# Designing a minibinder for a putative cyanobacterial endonuclease domain

This site asks a binder to cover greasy side chains while also satisfying the charged groups and exposed backbone around them. Burying a nonpolar surface is generally favourable, but burying a polar group without a partner is costly. The target is a putative restriction endonuclease domain-containing protein from Cyanobacteriota, and the binder is a helical protein of 64 residues. All structures and outcomes here come from computation, not from experiment.

Target sequence: MVQSSNQRLTVEEFLALPVGDIKYELIDGQAVPKYKNDEMSPKFFHGATTGALFIILSIWAEKKGRVVVEWAIKLTRNQQDWMPIPDLTYVSYNCLAADWLQDEACPVAPELVIEIISPGQTFGDMAEKATDYLKAGVLRVWVVDTKARTITVFAPASLPITYRHHQVMTDDLLPELEITPNTIFQRAGLNS

Starting binder: QDFDFSRFSDDERRDLYAAADDIYDRREDDARINQLTAAFMIAVYTGDPEKAAKYYRLLKRALQ

Predicted starting complex, target first:
């Protein structure tokens, strides 16, 4: 249990908090639960989609980089420490060398983070978070809406693009990755 | 009907942002509405009144 406090947590104080069942992110000096509504784990749509994306991206990323689920990242937001936990992260071996072997938060801004909307979160919450990720040096943010069956891609200096159905999600940052929302949601078992 | 976003208080900006979230929820299967709503939300969040006004007008037209 994380004690509520009016005092701002340092990164060191945040990392020293007792490990429990609830995942926390460091935001504006506060330990904020990753999942809303007092939930300790995600529901089926979120978990199944995470699993589908992990399989697809891990196969693609072989020899390219790491794909990791629920991995804390050391970033900066408004010139303050920010420790988010995106649902998935891709970081290339060019950004984080293949021989890096530390059981620690990701020390660099990764190329791609993926956020899957959970109950109690809004698209606006995710658009704000995506904006913060891009300002922090992340190159792509995917916001996945399992209810709408869409994926919205946020990138620097461009308008977000929402993909649905069989629209191919081509991206020069992710060469040779050819996926559609249908591919992802069908693997997740959400398309009937 | 020019929209001057720079004169809004923090409470008014929050209310407009919540209205945009509601629009997204009702029109989430419309790619154009989703893009314009996201662009508006970003402009509000980053404090860019020219872009906020632009995307508000485009969003309002798209909803007609």
């Amino acid at each position: 249990m994380v004690q509520s406090s009016n005092q701002r947590l340092t990164v060191e104080e945040f990392l020293a908090l007792p490990v429990g069942d609830i995942k926390y992110e460091l935001i504006d000096g506060q330990a904020v639960p990753k999942y809303k509504n007092d939930e300790m784990s995600p529901k089926f749509f979120h978990g199944a989609t995470t699993g589908a994306l992990f399989i697809i991206l891990s196969i693609w990323a072989e020899k390219k980089g790491r794909v990791v689920v629920e991995w804390a990242i050391k970033l900066t937001r408004n010139q303050q420490d920010w420790m988010p936990i995106p649902d998935l992260t891709y970081v290339s071996y060019n950004c984080l060398a293949a021989d890096w072997l530390q059981d620690e938060a990701c020390p660099v801004a990764p190329e791609l983070v993926i956020e899957i909307i959970s109950p109690g979160q809004t698209f606006g919450d995710m658009a704000e978070k995506a904006t913060d990720y891009l300002k922090a040096g992340v190159l792509r943010v995917w916001v996945v809406d399992t209810k709408a069956r869409t994926i919205t891609v946020f990138a620097p200096a461009s308008l977000p693009i929402t993909y649905r159905h069989h629209q191919v999600m081509t991206d020069d940052l992710l060469p040779e990755l050819e996926i559609t929302p249908n591919t992802i949601f069908q693997r997740a078992g959400l398309n009937s | 009907q020019d929209f001057d976003f720079s004169r809004f208080s923090d409470d008014e900006r929050r209310d407009l942002y919540a209205a945009a979230d509601d629009i997204y929820d009702r029109r989430e299967d419309d790619a154009r509405i989703n893009q314009l709503t996201a662009a508006f939300m970003i402009a509000v969040y980053t404090g860019d009144p020219e872009k906020a006004a632009k995307y508000y007008r485009l969003l309002k037209r798209a909803l007609q």

Each trial makes one or two replacements in the current lead, the best design so far, and is compared with it.

## The tyrosines of helices 1 and 2

Trial 1 is Y45F. The binder's Tyr45, in helix 2, hydrogen-bonds to the target's Arg77 and Asp132 and rests against Glu128, Thr131 and Asp132. With Y45F, predicted binding comes out far weaker than for the current lead. No reliable bound structure emerges. Phenylalanine lacks only the hydroxyl, so that group probably anchors the ring among these charged residues.

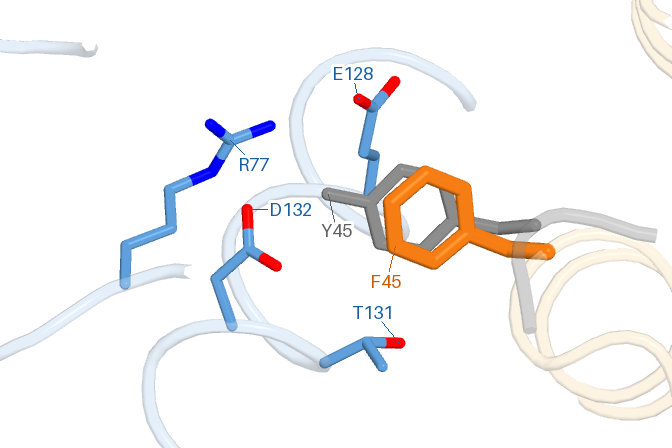
Y45F, with the old side chain in gray, the new one in orange, and target residues Arg77, Glu128, Thr131 and Asp132 in blue. Throughout, dashed lines are the polar contacts of just the one model drawn; some don't hold up in repeat predictions, and the text doesn't count them.

Trial 2 is Y24E. Tyr24, in binder helix 1, lies against the target's Phe123 and hydrogen-bonds to Asp145. Modelling Y24E suggests much poorer binding, and the binder's placement becomes uncertain. Glutamate likely costs twice, removing the aromatic contact and bringing negative charge toward Asp145.

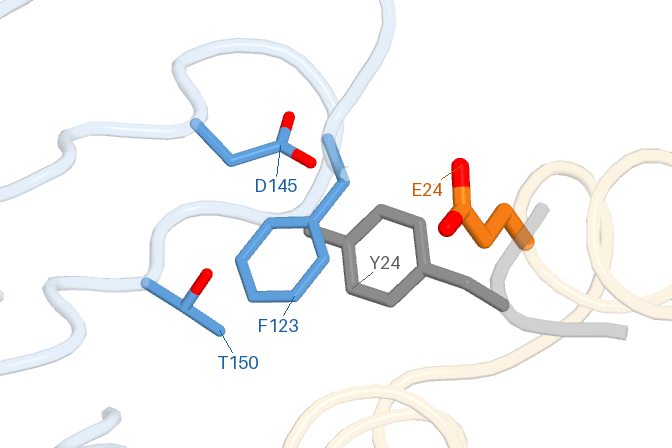
Y24E, laid onto the earlier design's pose, with target Phe123, Asp145 and Thr150.

Trial 3, Y24D+Y45F, alters both tyrosines, the partners of target Asp145 and Asp132 respectively. The variant is predicted to perform far worse than the current lead, with no dependable pose. Since Y45F alone already does this, we learn little about aspartate at position 24.

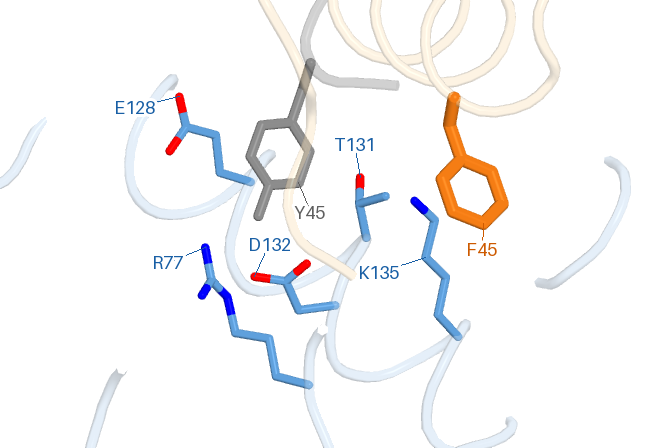
Y45F, laid onto the earlier design's pose, with target Arg77, Glu128, Thr131, Asp132 and Lys135.

## Where the helices meet the target's backbone

Trial 4 is N34R+Q35I, in helix 2. Binder Asn34 only grazes the target's Thr162 and Arg164, while Gln35 contacts Leu159 and hydrogen-bonds to the Pro160 backbone. Predicted affinity worsens sharply, and the complex cannot be modelled reliably. Isoleucine cannot make that side-chain hydrogen bond, and arginine may be repelled by Arg164. Either could be responsible.

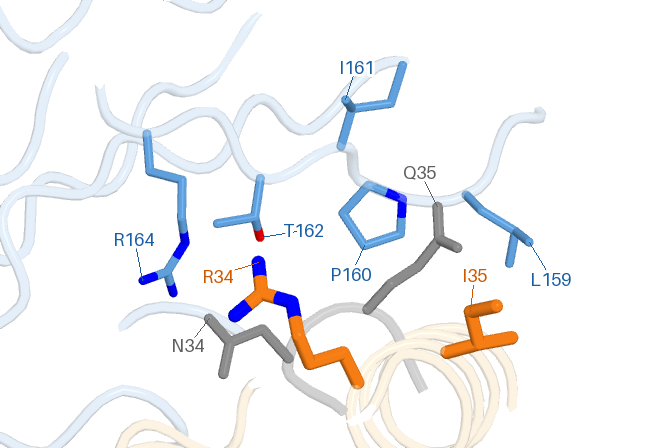
N34R+Q35I beside the target stretch from Leu159 to Thr162, and Arg164.

Trial 5 is D21R+A31S. Asp21, in binder helix 1, sits against the target's Thr122 and hydrogen-bonds to it and to the Gly124 backbone. Ala31, in helix 2, just brushes Arg164. When you put this pair into the binder, computed affinity falls steeply and no clear docking remains. Arginine is long and a hydrogen-bond donor, so it probably cannot stand in for a short acceptor, though the serine's share is unknown.

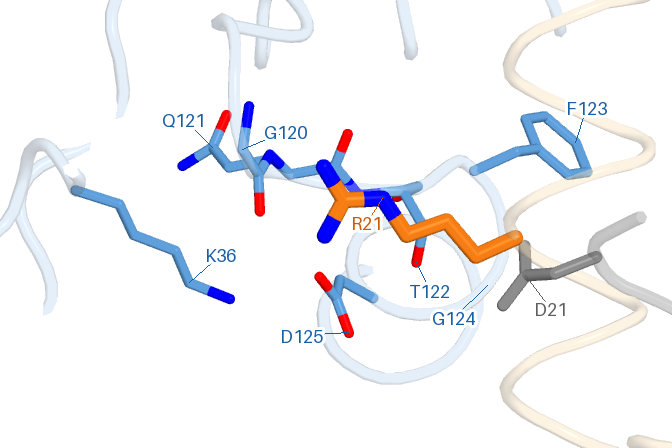
D21R, laid onto the earlier design's pose, with target residues including Thr122, Phe123, Gly124 and Asp125.

Trial 6, D21Y+D30N, replaces the same Asp21 along with the binder's loop residue Asp30, which is only marginally in touch with target Arg164. Predicted binding comes out far weaker, without a trustworthy pose. A ring may be too bulky beside Gly124, and losing a negative charge near Arg164 could also contribute.

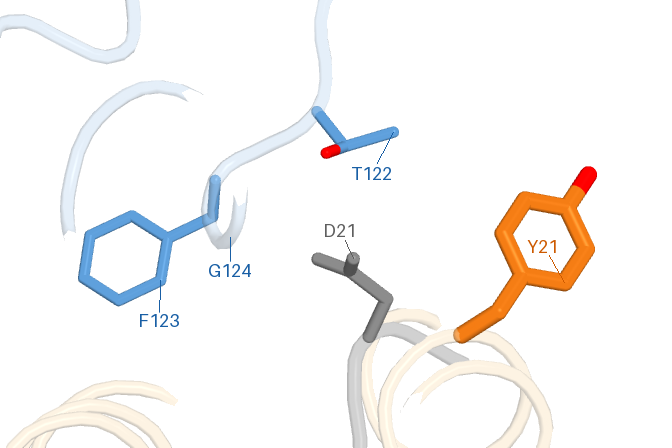
D21Y, laid onto the earlier design's pose, with target Thr122, Phe123 and Gly124.

Trial 7, D21T+Q35L, changes two residues that bond to target backbone, Asp21 at Gly124 and Gln35 at Pro160. The calculation suggests much poorer binding and leaves the binder's position unresolved. Threonine may not reach as aspartate does, and leucine has no polar group, so both bonds are plausibly lost.

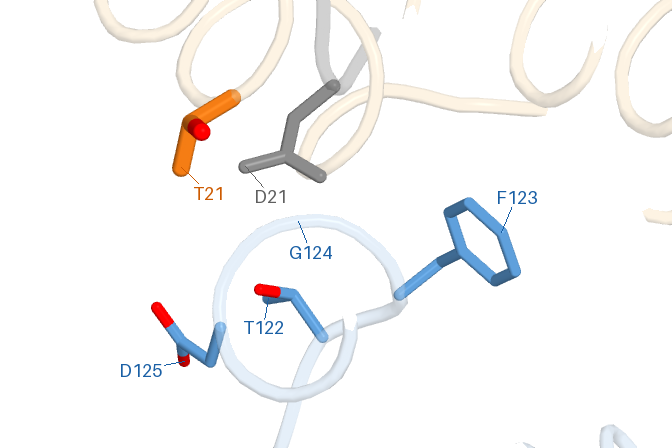
D21T with target Thr122, Phe123, Gly124 and Asp125.

## The central patch and the connecting loop

Trial 8 is M41E+Y45F. Met41, in binder helix 2, covers the target's Phe123, Gly124 and Ala127, one turn from Tyr45 and its bonds to Arg77 and Asp132. The variant is expected to perform far worse than the current lead, and yields no credible complex. A carboxylate should suit this nonpolar patch poorly, but Y45F is enough to account for the result.

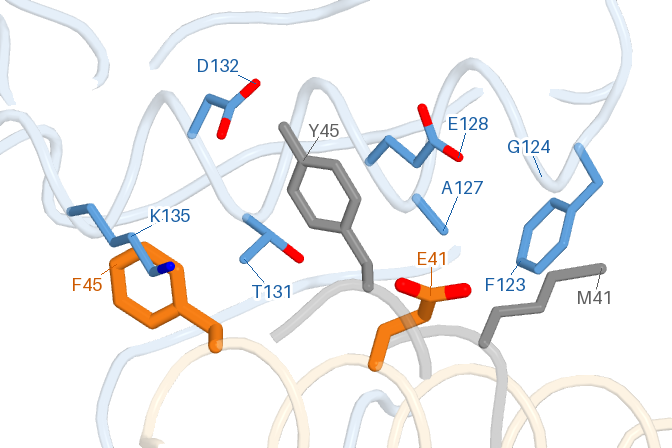
M41E+Y45F, laid onto the earlier design's pose, with target residues including Phe123, Ala127, Glu128 and Asp132.

Trial 9 is E28R. Glu28, in the binder loop between helices 1 and 2, touches the target's Ala148, bonds through its backbone to Arg164, and lies near the like-charged Asp145. Predicted affinity improves, and this variant becomes the current lead. Arg28 forms a salt bridge with Asp145 and lies against Lys147 and Ala148, while binder Ala38 gains contact with Phe154. Turning repulsion into attraction likely outweighs the new proximity to positive Lys147.

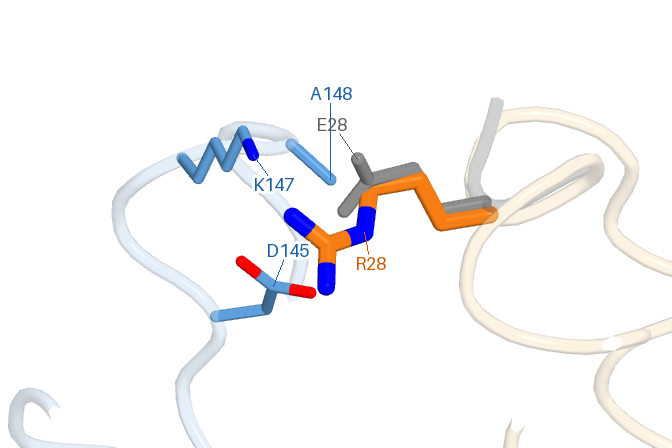
E28R with target Asp145, Lys147 and Ala148.

Trial 10, D21M+Y45K, replaces the binder's hydrogen-bond partners for target Thr122 and Gly124 and for Arg77 and Asp132. With these in the binder, computed affinity drops heavily, and no convincing pose is found. Methionine is a poor acceptor, and lysine lacks the ring and may repel Arg77, but their effects cannot be separated.

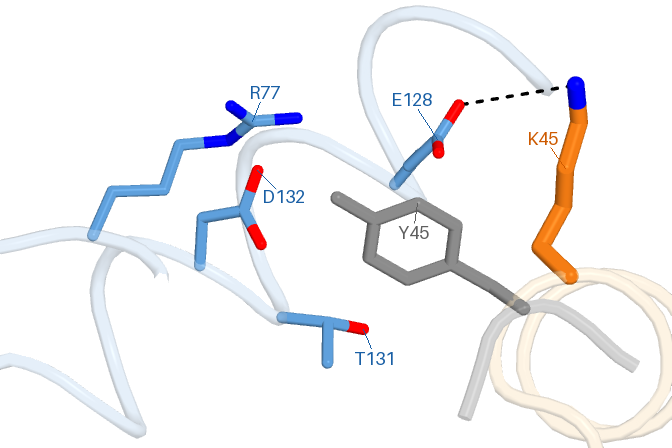
Y45K with target Arg77, Glu128, Thr131 and Asp132.

Trial 11 is D21N alone, at the binder aspartate that bonds to Thr122 and the Gly124 backbone. Predicted binding comes out about equal to that of the current lead, which is retained. Asn21 loses the hydrogen bond to Thr122 but still rests on it and keeps the bond to Gly124. Size and backbone bonding therefore seem to matter more here than charge.

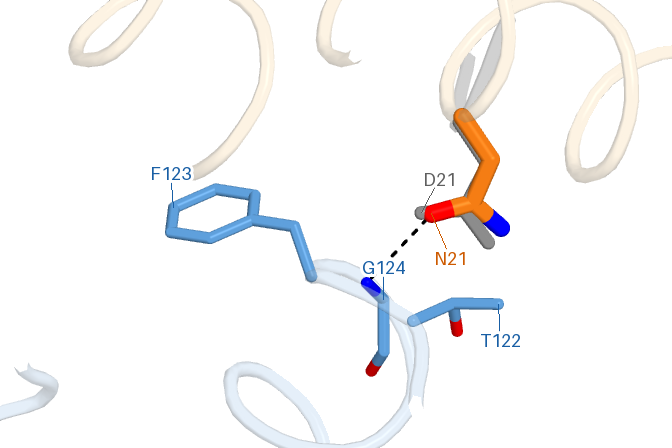
D21N with target Thr122, Phe123 and Gly124.

## Helix 2 and its neighbours

Trial 12 is R28K+Q35W. Binder Arg28 pairs with the target's Asp145 and touches Lys147 and Ala148, while Gln35 engages Leu159 and the Pro160 backbone. Modelling suggests much poorer binding. Lys28 keeps the salt bridge but loses contact with Lys147, and Trp35 merely skims Pro160, Ile161 and Thr162. The missing backbone bond and the bulky ring make tryptophan the likelier cause, though neither replacement is tested alone.

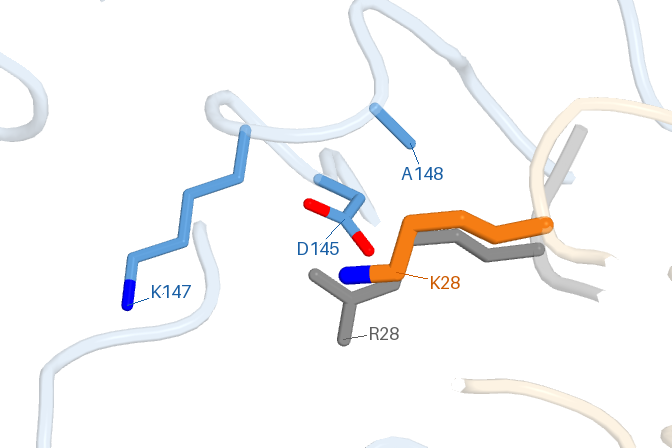
R28K with target Asp145, Lys147 and Ala148.

Trial 13 is N34V+Q35S. In the current lead, Asn34 rests on the target's Thr162, and Gln35 holds its contacts with Leu159 and Pro160. The variant is predicted to perform better and becomes the current lead. Val34 touches Phe123 as well as Thr162, and Ser35 hydrogen-bonds to the Pro160 backbone and to both the backbone and side chain of Thr162. Binder Ala31 also settles against Thr162 and Arg164. The smaller residues may let the helix sit closer, but the credit belongs to the pair.

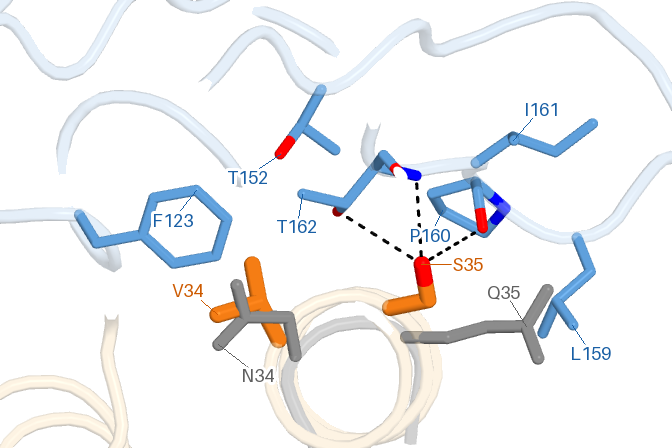
N34V+Q35S with target residues including Phe123, Pro160, Ile161 and Thr162.

Trial 14 is S35G+Y55G. Ser35 bonds to the target's Pro160 and Thr162, and Tyr55, in binder helix 3, leans on Leu159. Predicted affinity worsens, so the current lead stands. Gly35 hardly reaches Thr162, and Gly55 makes no lasting target contact. The lost interactions probably explain this, perhaps together with glycine's tendency to destabilise helices.

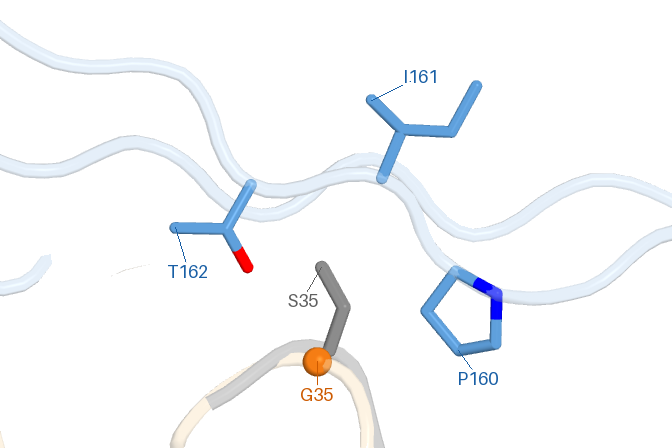
S35G with target Pro160, Ile161 and Thr162.

Trial 15 is D21N+M41L. Binder Asp21 bonds to the target's Thr122 and Gly124, and Met41 covers Phe123, Gly124 and Ala127. When you make both replacements, computed affinity rises, giving a new current lead. Leu41 covers the same patch, and Asn21 keeps the Gly124 bond but not the one to Thr122. Binder Tyr17 gains hydrogen bonds to Thr122 and Asp125, while Ser35 loses its bond to Pro160. D21N was neutral in an earlier background, which points toward leucine, although the two may act together and leucine's contacts alone do not explain the gain.

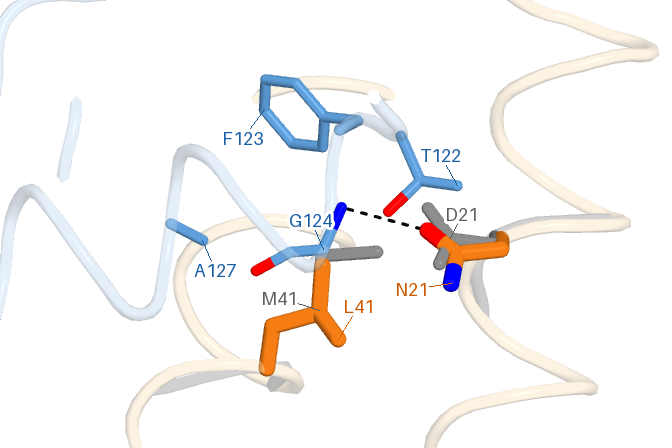
D21N+M41L with target Thr122, Phe123, Gly124 and Ala127.

## What the target wants

The best design overall carries D21N+E28R+N34V+Q35S+M41L. It is predicted to bind far better than the starting binder, and its interface is modelled with confidence.

Final binder: QDFDFSRFSDDERRDLYAAANDIYDRRRDDARIVSLTAAFLIAVYTGDPEKAAKYYRLLKRALQ

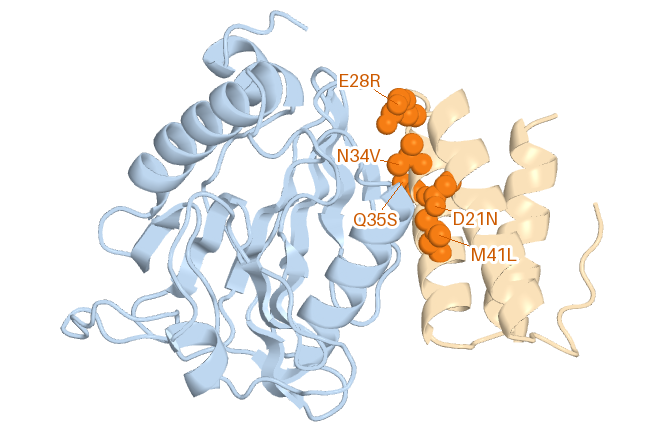
The whole final complex, with the target in pale blue, the binder in pale orange, and side chains that differ from the start as orange spheres.

The predictions favor a nonpolar centre with well-matched polar groups around it. The binder's Val34, Ala38, Leu41 and Ile42 together cover the target's Phe123, Ala127, Phe154 and Pro160. Tyrosine is favored at 45, bonding to Arg77 and Asp132, and at 24, reaching Phe123 and Asp145. Tyr17 and Tyr55 add contacts, though neither is tested alone.

At the edges, the models prefer aspartate or asparagine at 21 for the Gly124 backbone, arginine at 28 facing Asp145, and a small hydrogen-bonding residue such as serine at 35 beside Thr162.

The clearest things to avoid are removing the Tyr45 hydroxyl and placing an acid near Asp145, at 24 or 28. Long, bulky or branched residues at 21, nonpolar residues at 35, charge at 41 and glycine at 35 or 55 also look unfavourable, but that evidence comes only from paired replacements.